# A nanobody against Subtercola 2-phosphosulfolactate phosphatase

The starting design was a 125-residue nanobody that sat across a patch of helices and loops on 2-phosphosulfolactate phosphatase from Subtercola. Nothing was tested at the bench, so all structures and effects on binding here are computed predictions.

Target sequence: MITPAPLAAQTNYQVRFGRGIDALQSVGAYADVVIWVDALPEPSGTDDLHEATGRRSANRGHDSHAHGWSELVGVPIIHADLTNRSAAAKWMLEKQVEAGDRVSVAVVAASDGVEDTLAAGSVIDALAALGIDFSSPEAAVVCASFTALKRAVGHLFSASIAGRALIAAHGEAGAQIVSDASGIDSQNSVVA

Starting design: EVQLVESGGGVVQPGGSLRLSCAASGFTISGEWMYWYRQAAGIERELIAYIAEGDYTVYVDSVKGRFTISRDNSENTMYLQMNSLRAEDTGLYYCARSDIKRTDLALRGEGIDHWGQGTLVTVSS

The two are predicted to dock like this:
Amino acid sequence: MITPAPLAAQTNYQVRFGRGIDALQSVGAYADVVIWVDALPEPSGTDDLHEATGRRSANRGHDSHAHGWSELVGVPIIHADLTNRSAAAKWMLEKQVEAGDRVSVAVVAASDGVEDTLAAGSVIDALAALGIDFSSPEAAVVCASFTALKRAVGHLFSASIAGRALIAAHGEAGAQIVSDASGIDSQNSVVA
Amino acid sequence: EVQLVESGGGVVQPGGSLRLSCAASGFTISGEWMYWYRQAAGIERELIAYIAEGDYTVYVDSVKGRFTISRDNSENTMYLQMNSLRAEDTGLYYCARSDIKRTDLALRGEGIDHWGQGTLVTVSS
Repeated sequence: MITPAPLAAQTNYQVRFGRGIDALQSVGAYADVVIWVDALPEPSGTDDLHEATGRRSANRGHDSHAHGWSELVGVPIIHADLTNRSAAAKWMLEKQVEAGDRVSVAVVAASDGVEDTLAAGSVIDALAALGIDFSSPEAAVVCASFTALKRAVGHLFSASIAGRALIAAHGEAGAQIVSDASGIDSQNSVVA
Repeated sequence: EVQLVESGGGVVQPGGSLRLSCAASGFTISGEWMYWYRQAAGIERELIAYIAEGDYTVYVDSVKGRFTISRDNSENTMYLQMNSLRAEDTGLYYCARSDIKRTDLALRGEGIDHWGQGTLVTVSS
């Protein structure tokens, strides 16, 4: 008996979307590449104390840098947010060119938060700009939220539940983290 | 009517250079996604390079660093500068255009609605 892929996997589409660590298995494991989107660190120090570059996932215990999660999910995982979205899209396009055929991608927001939703939408938008544009409805809706709210991203990050929590925990340093994280294309490299 | 005309092919020694031209008519190349393919004897056309909106350029590994794609919007012409040519670069070179901006399709040569006639490049000692 052949078990079909779950509908959540969105396997009919090139660009797919999921939320949270469970989506790494339900969506990510069915794609060729995962882009993990975690736009703001947790206000507690536990996850950020791992000092992993660019990762801001919810604290789930052990250090889970991109290589370790890649082994668990069985596919390569890179990290992206607003700051490096165009670099991540270019990296994806280069992987597709190297393969000589379609490369599918699951964009997975670390949380349900406004910041992760907007950051994931910005990555999907950058992919579409490079012709990686065969998106599931789930990815398309998230992309539309970014394009519609793009001019307000800085405000929306600082006013988000996660942004407010970070500012409350760390004051001016938290506000600076939020401000830096809202810088569209302020970085030009990807973190694996 | 859309037309694409390649020129600049010829015979060259290994290590030599050639510049191919793709003159377009019937549409304006500015902002269009334009492609270079090549076809060696007995195999299917393969994508080698393209230029996308905003003049973003993409190359397959076999030509990266040796070939440069560009366009001159005032002449409505796309170019392929080929340096450090090798015997395996021998083949017919085609420029192409598509309304469909899907790179997964272009990699398979699908969704191309207009091809040029091709210009022959021969690299031999």

Numbering runs sequentially along each chain, and residues belong to the binder unless marked as the target's. W33 in CDR1 lay against target L130 and G131, and Y56 in CDR2 against target K90 and L130. In CDR3, R102 touched target F134, T103 hydrogen-bonded to target Q96 and G131, and L107 covered target Q96, V97, G100 and D101. D104 and R108 formed salt bridges with target R102 and D101, respectively.

## CDR3 and the target's loops

Round 1 tried D104→W, which was predicted to be a strongly affinity-reducing change. The aspartate had rested against target R102 and paired with its positive charge. Tryptophan is bulky and neutral, so losing that salt bridge was a plausible cause, although the variant could not be placed reliably on the target.

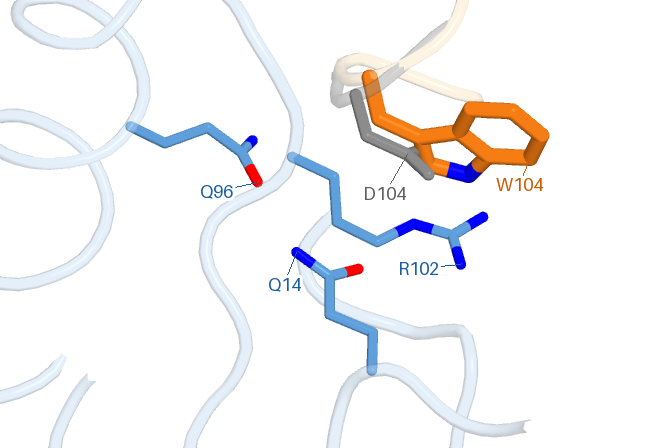
D104→W overlaid on the earlier design's pose near target Q14, Q96 and R102, with the old side chain gray, the new one orange and target residues blue. Throughout, dashed lines are the polar contacts of just the one model drawn; the description keeps to bonds found in a majority of the models.

In round 2, swapping in R102→K was expected to leave a much weaker binder than the start. The arginine had leaned on target F134, despite the like charge of target R102 nearby. Lysine keeps the charge but lacks the flat guanidinium group that can suit an aromatic neighbor. With no trustworthy pose for the variant, that explanation remained tentative.

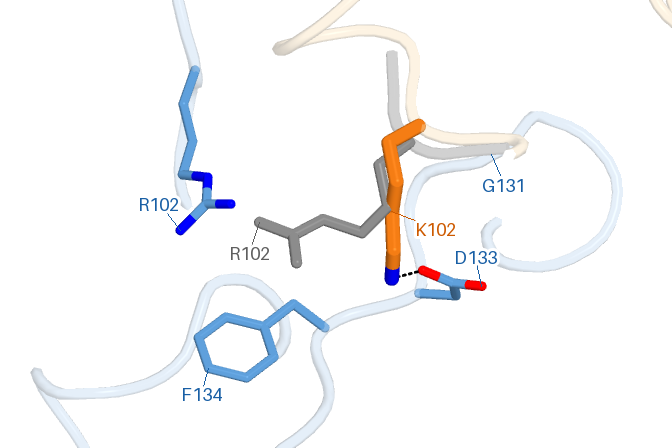
R102→K in the binder, beside target R102, G131, D133 and F134.

## The patch around target L130

Round 3 made W33→F, which, per the model, probably enhanced recognition of the target by a wide margin. Phenylalanine touched target L130 and G131, just as tryptophan had. Elsewhere, Y50 reached target L93 and D61 was no longer near the like-charged target E98, while T103 and L107 lost contact with target L93 and V97, respectively. The smaller ring may have let the whole face settle more comfortably. This variant became the working design.

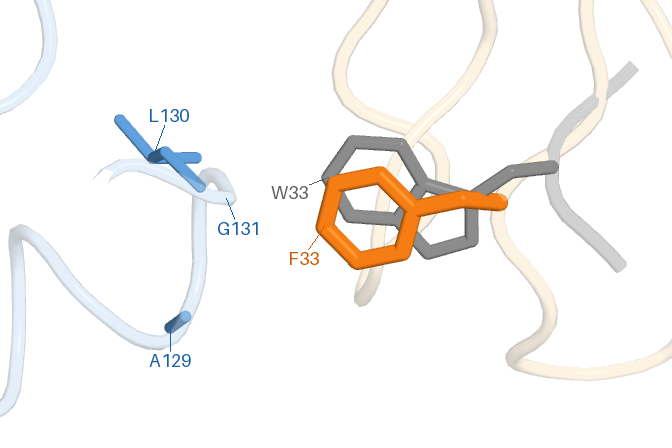
W33→F beside target A129, L130 and G131.

Round 4 combined A52→V + K101→R: likely a better binder than the working design, by prediction. Alanine had only grazed target A129, whereas the larger valine made a hydrophobic contact with target L130. Position 101 stayed peripheral, brushing target G131 and D133. K64 gained a salt bridge to target E94, Y50 met target V97 and T103 regained target L93, though L107 left target G100. Neither substitution was tested alone, so credit could not be divided. Both were carried forward.

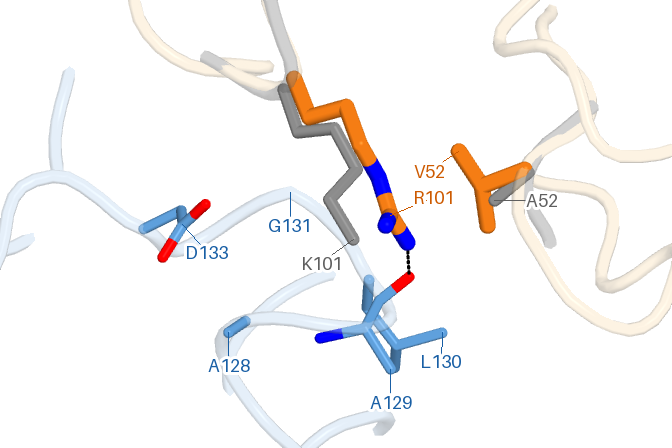
A52→V + K101→R near target A128, A129, L130, G131 and D133.

## CDR3 beside target F134

Round 5 introduced R102→Y, modelled as a change that sharply reduced affinity. Tyrosine kept the contact with target F134, added one with target D133 and removed a positive charge from beside target R102. L107 recovered target G100, while D104 lost its contact with target Q14. These shifts did not readily explain so large a drop.

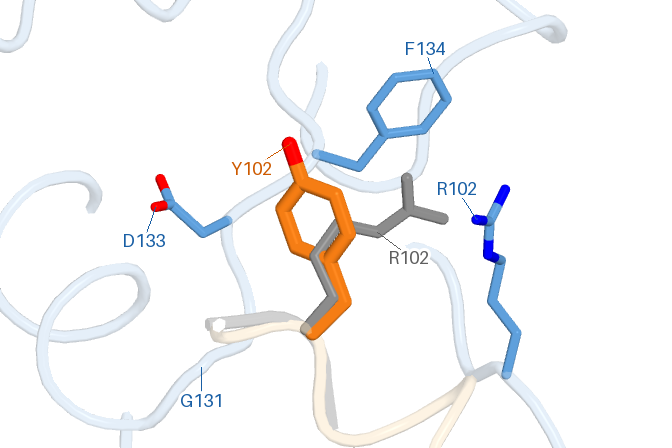
R102→Y in the binder, with target R102, G131, D133 and F134.

Putting in R102→H in round 6 was predicted to make the nanobody a far weaker binder. Histidine reproduced the contacts and side effects of tyrosine, and also hydrogen-bonded to target D133. Taken with the lysine result, this suggested that the position needed arginine's combination of reach, charge and flat shape. The arginine stayed.

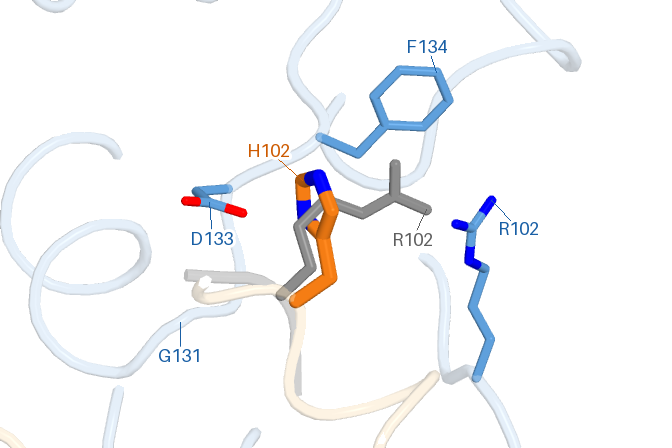
R102→H in the binder, with target R102, G131, D133 and F134.

## Along the helix carrying target L93

Round 7 tested Y56→D, which in the model probably impaired recognition. In the working design, tyrosine lay across target K90, L93 and L130 and hydrogen-bonded to target E94. Aspartate retained only target L130. It was presumably too short to cover the helix, and its charge was a poor match for the nearby glutamate.

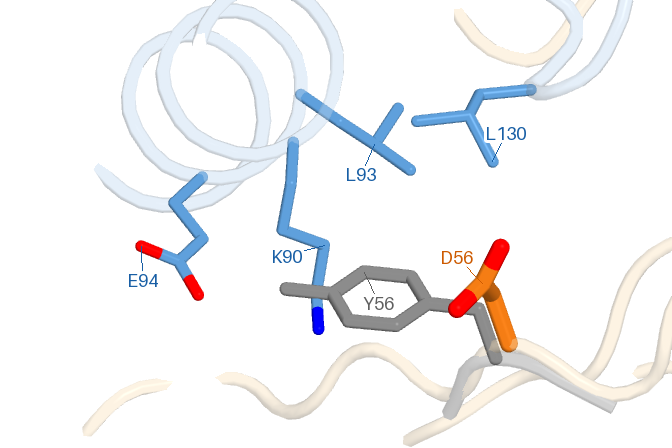
Y56→D near target K90, L93, E94 and L130.

Round 8 brought T103→V: computed as a likely poorer binder than the working design. Valine has nearly the same shape as threonine, and it preserved both the packing against target L93 and G131 and the backbone-to-backbone hydrogen bond with that glycine. Lacking a hydroxyl, it gave up the bond to target Q96 and the additional bond to the backbone of target G131, which probably accounted for the loss.

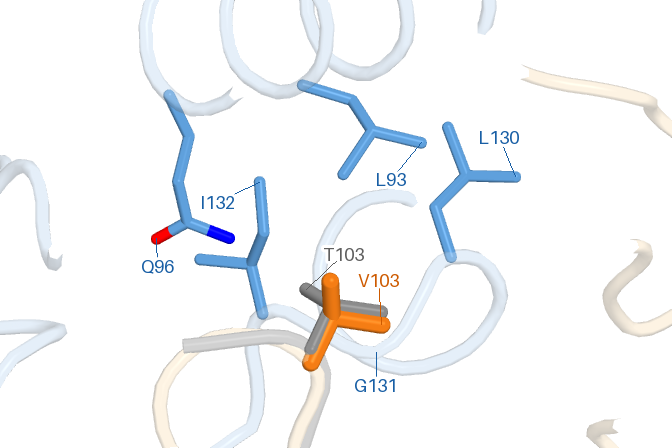
T103→V among target L93, Q96, L130, G131 and I132.

In round 9, Y50→H was predicted to be an affinity-enhancing change. Tyrosine had touched target L93 and V97, and histidine kept only the leucine. Meanwhile V58 gained contact with target E94, and R108 was no longer close to target R102. That charge relief had also appeared in losing variants, so a closer fit allowed by the smaller ring seemed the likelier reason. H50 joined the working design.

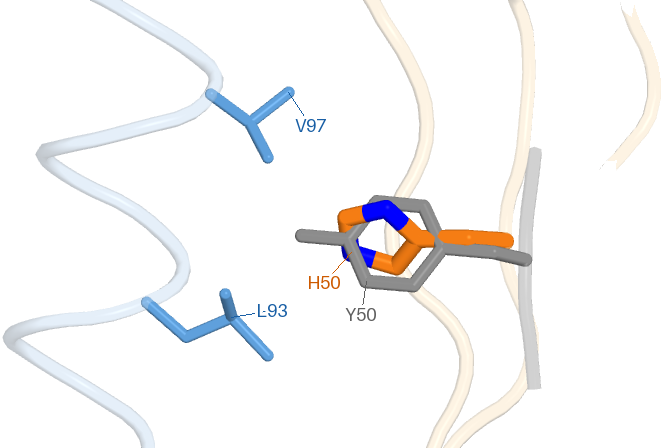
Y50→H beside target L93 and V97.

Swapping in V58→I + R101→Y in round 10 was expected to weaken binding greatly. Isoleucine touched target L93, E94 and V97, as valine had. Tyrosine skimmed target G131 and D133, losing only the arginine's faint contact with target A129. The contacts explained little, and either substitution could have been responsible. Neither was kept.

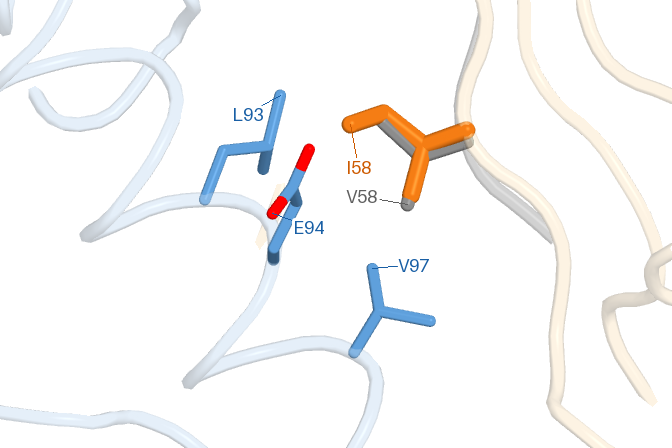
V58→I against target L93, E94 and V97.

## The polar side chains of CDR3 and CDR2

Round 11 applied D104→W to the current working design, and per the model it probably impaired recognition severely. Aspartate had contacted target Q14 and R102, whereas tryptophan lay against target Q96 and R102 without a salt bridge. The binder's R102 traded its like-charge neighbor for a salt bridge with target D133, and L107 reached target V97. These gains apparently could not replace the original charge pair.

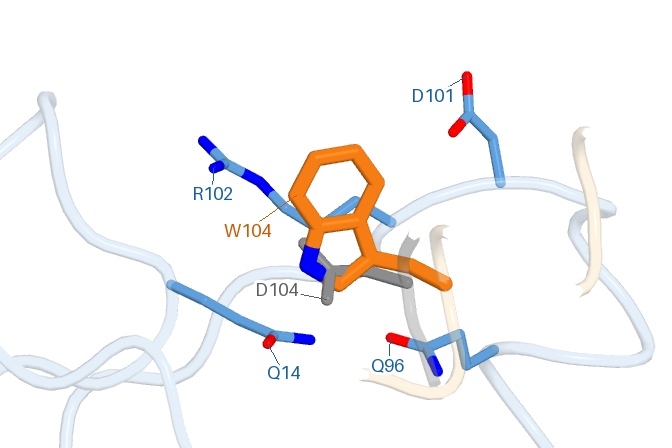
D104→W near target Q14, Q96, D101 and R102.

Round 12 paired Y56→V + T103→S: likely a poorer binder than the working design, according to the prediction. Valine kept target K90 and picked up target L130, but lost target L93 and the hydrogen bond to target E94. Serine preserved threonine's hydrogen bonds and added one to the backbone of target L130, yet without the methyl group it no longer touched target L93. K64's salt bridge and D104's contact with target Q14 also disappeared. Uncovering the leucine may have hurt, but neither substitution could be singled out.

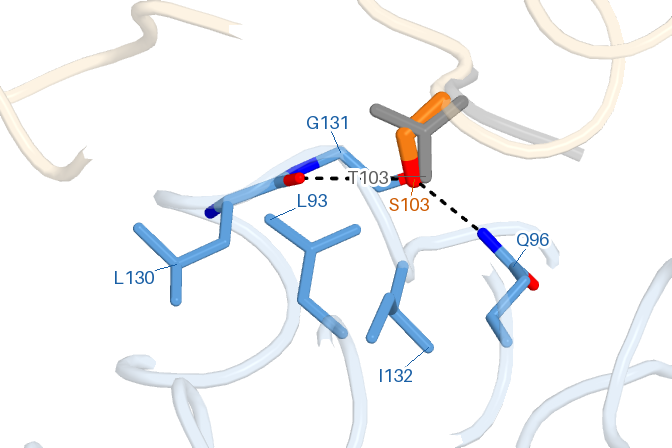
T103→S among target L93, Q96, L130, G131 and I132.

In round 13, T103→M was computed to be a heavily affinity-reducing change. Like valine at this position, methionine kept the packing and the backbone-to-backbone bond but lost the hydroxyl's hydrogen bonds. V58 also parted from target E94, and D104 from target Q14, suggesting that the longer side chain disturbed the surrounding fit.

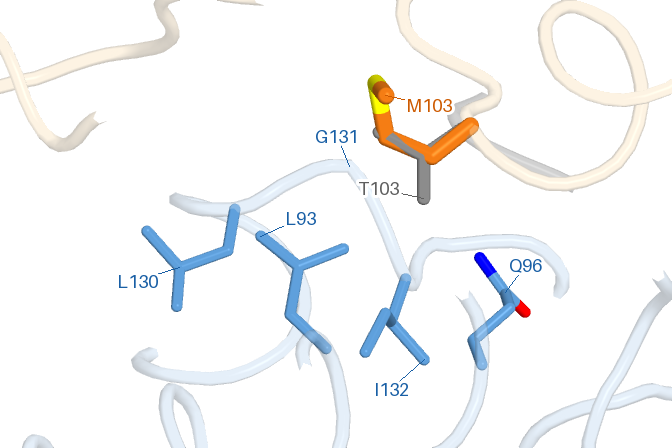
T103→M among target L93, Q96, L130, G131 and I132.

Bringing in Y56→M in round 14 left a weaker predicted binder. Methionine touched target K90 and L130, giving up the ring's contact with target L93 and the hydrogen bond to target E94. K64 lost its salt bridge to that glutamate too. Hydrophobic bulk alone seemed unable to stand in for tyrosine.

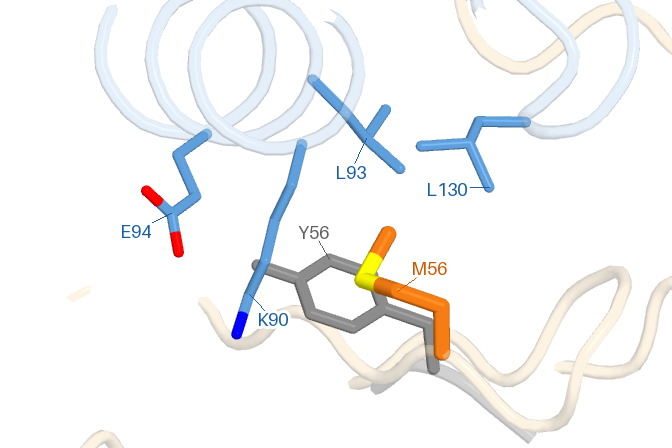
Y56→M near target K90, L93, E94 and L130.

Round 15 made R101→L, which the model indicated probably impaired recognition by a large amount. Arginine had only lightly touched target A129, G131 and D133, and leucine still brushed the latter two. K64's salt bridge to target E94 was lost. The direct contacts did not explain the size of the effect, though a positive charge near the acidic target D133 may have helped. The arginine was retained.

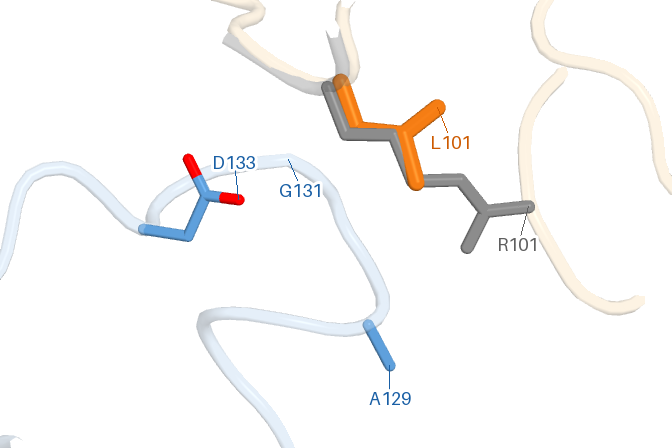
R101→L near target A129, G131 and D133.

## The whole interface

The best design overall was the one from round 9, carrying W33→F + Y50→H + A52→V + K101→R. It was predicted to bind far better than the start, with a confidently modelled interface.

Final design: EVQLVESGGGVVQPGGSLRLSCAASGFTISGEFMYWYRQAAGIERELIAHIVEGDYTVYVDSVKGRFTISRDNSENTMYLQMNSLRAEDTGLYYCARSDIRRTDLALRGEGIDHWGQGTLVTVSS

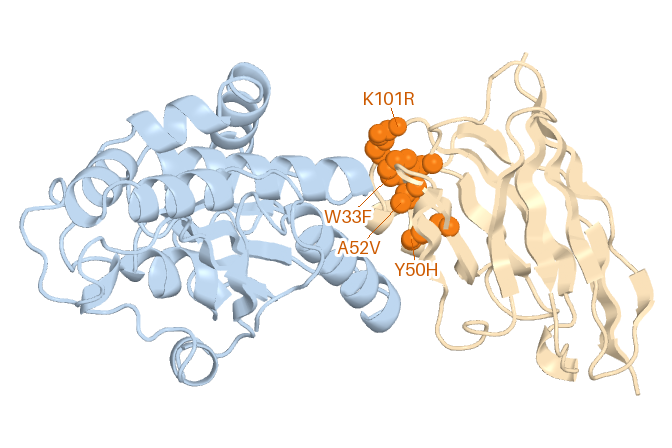
The final complex, with the target pale blue, the binder pale orange and the side chains that differ from the start shown as orange spheres.

In CDR3, the predictions favored an arginine at 102 against target F134 and an aspartate at 104 paired with target R102. Between them, threonine at 103 offered both a hydroxyl for target Q96 and G131 and a methyl for target L93. Arginine was also preferred at 101 despite its sparse contacts. L107 and R108 met the loop around target D101 but were never varied.

Along the helices, the predictions favored tyrosine at 56, spanning target K90, L93 and E94, and smaller rings at 33 and 50, namely phenylalanine and histidine. V58 and the salt bridge from K64 to target E94 completed that face, while V52 was supported only as part of a pair. They argued against replacing R102 even with lysine, putting bulky neutral residues at 101 or 104, removing the hydroxyl at 103, or giving up the tyrosine at 56.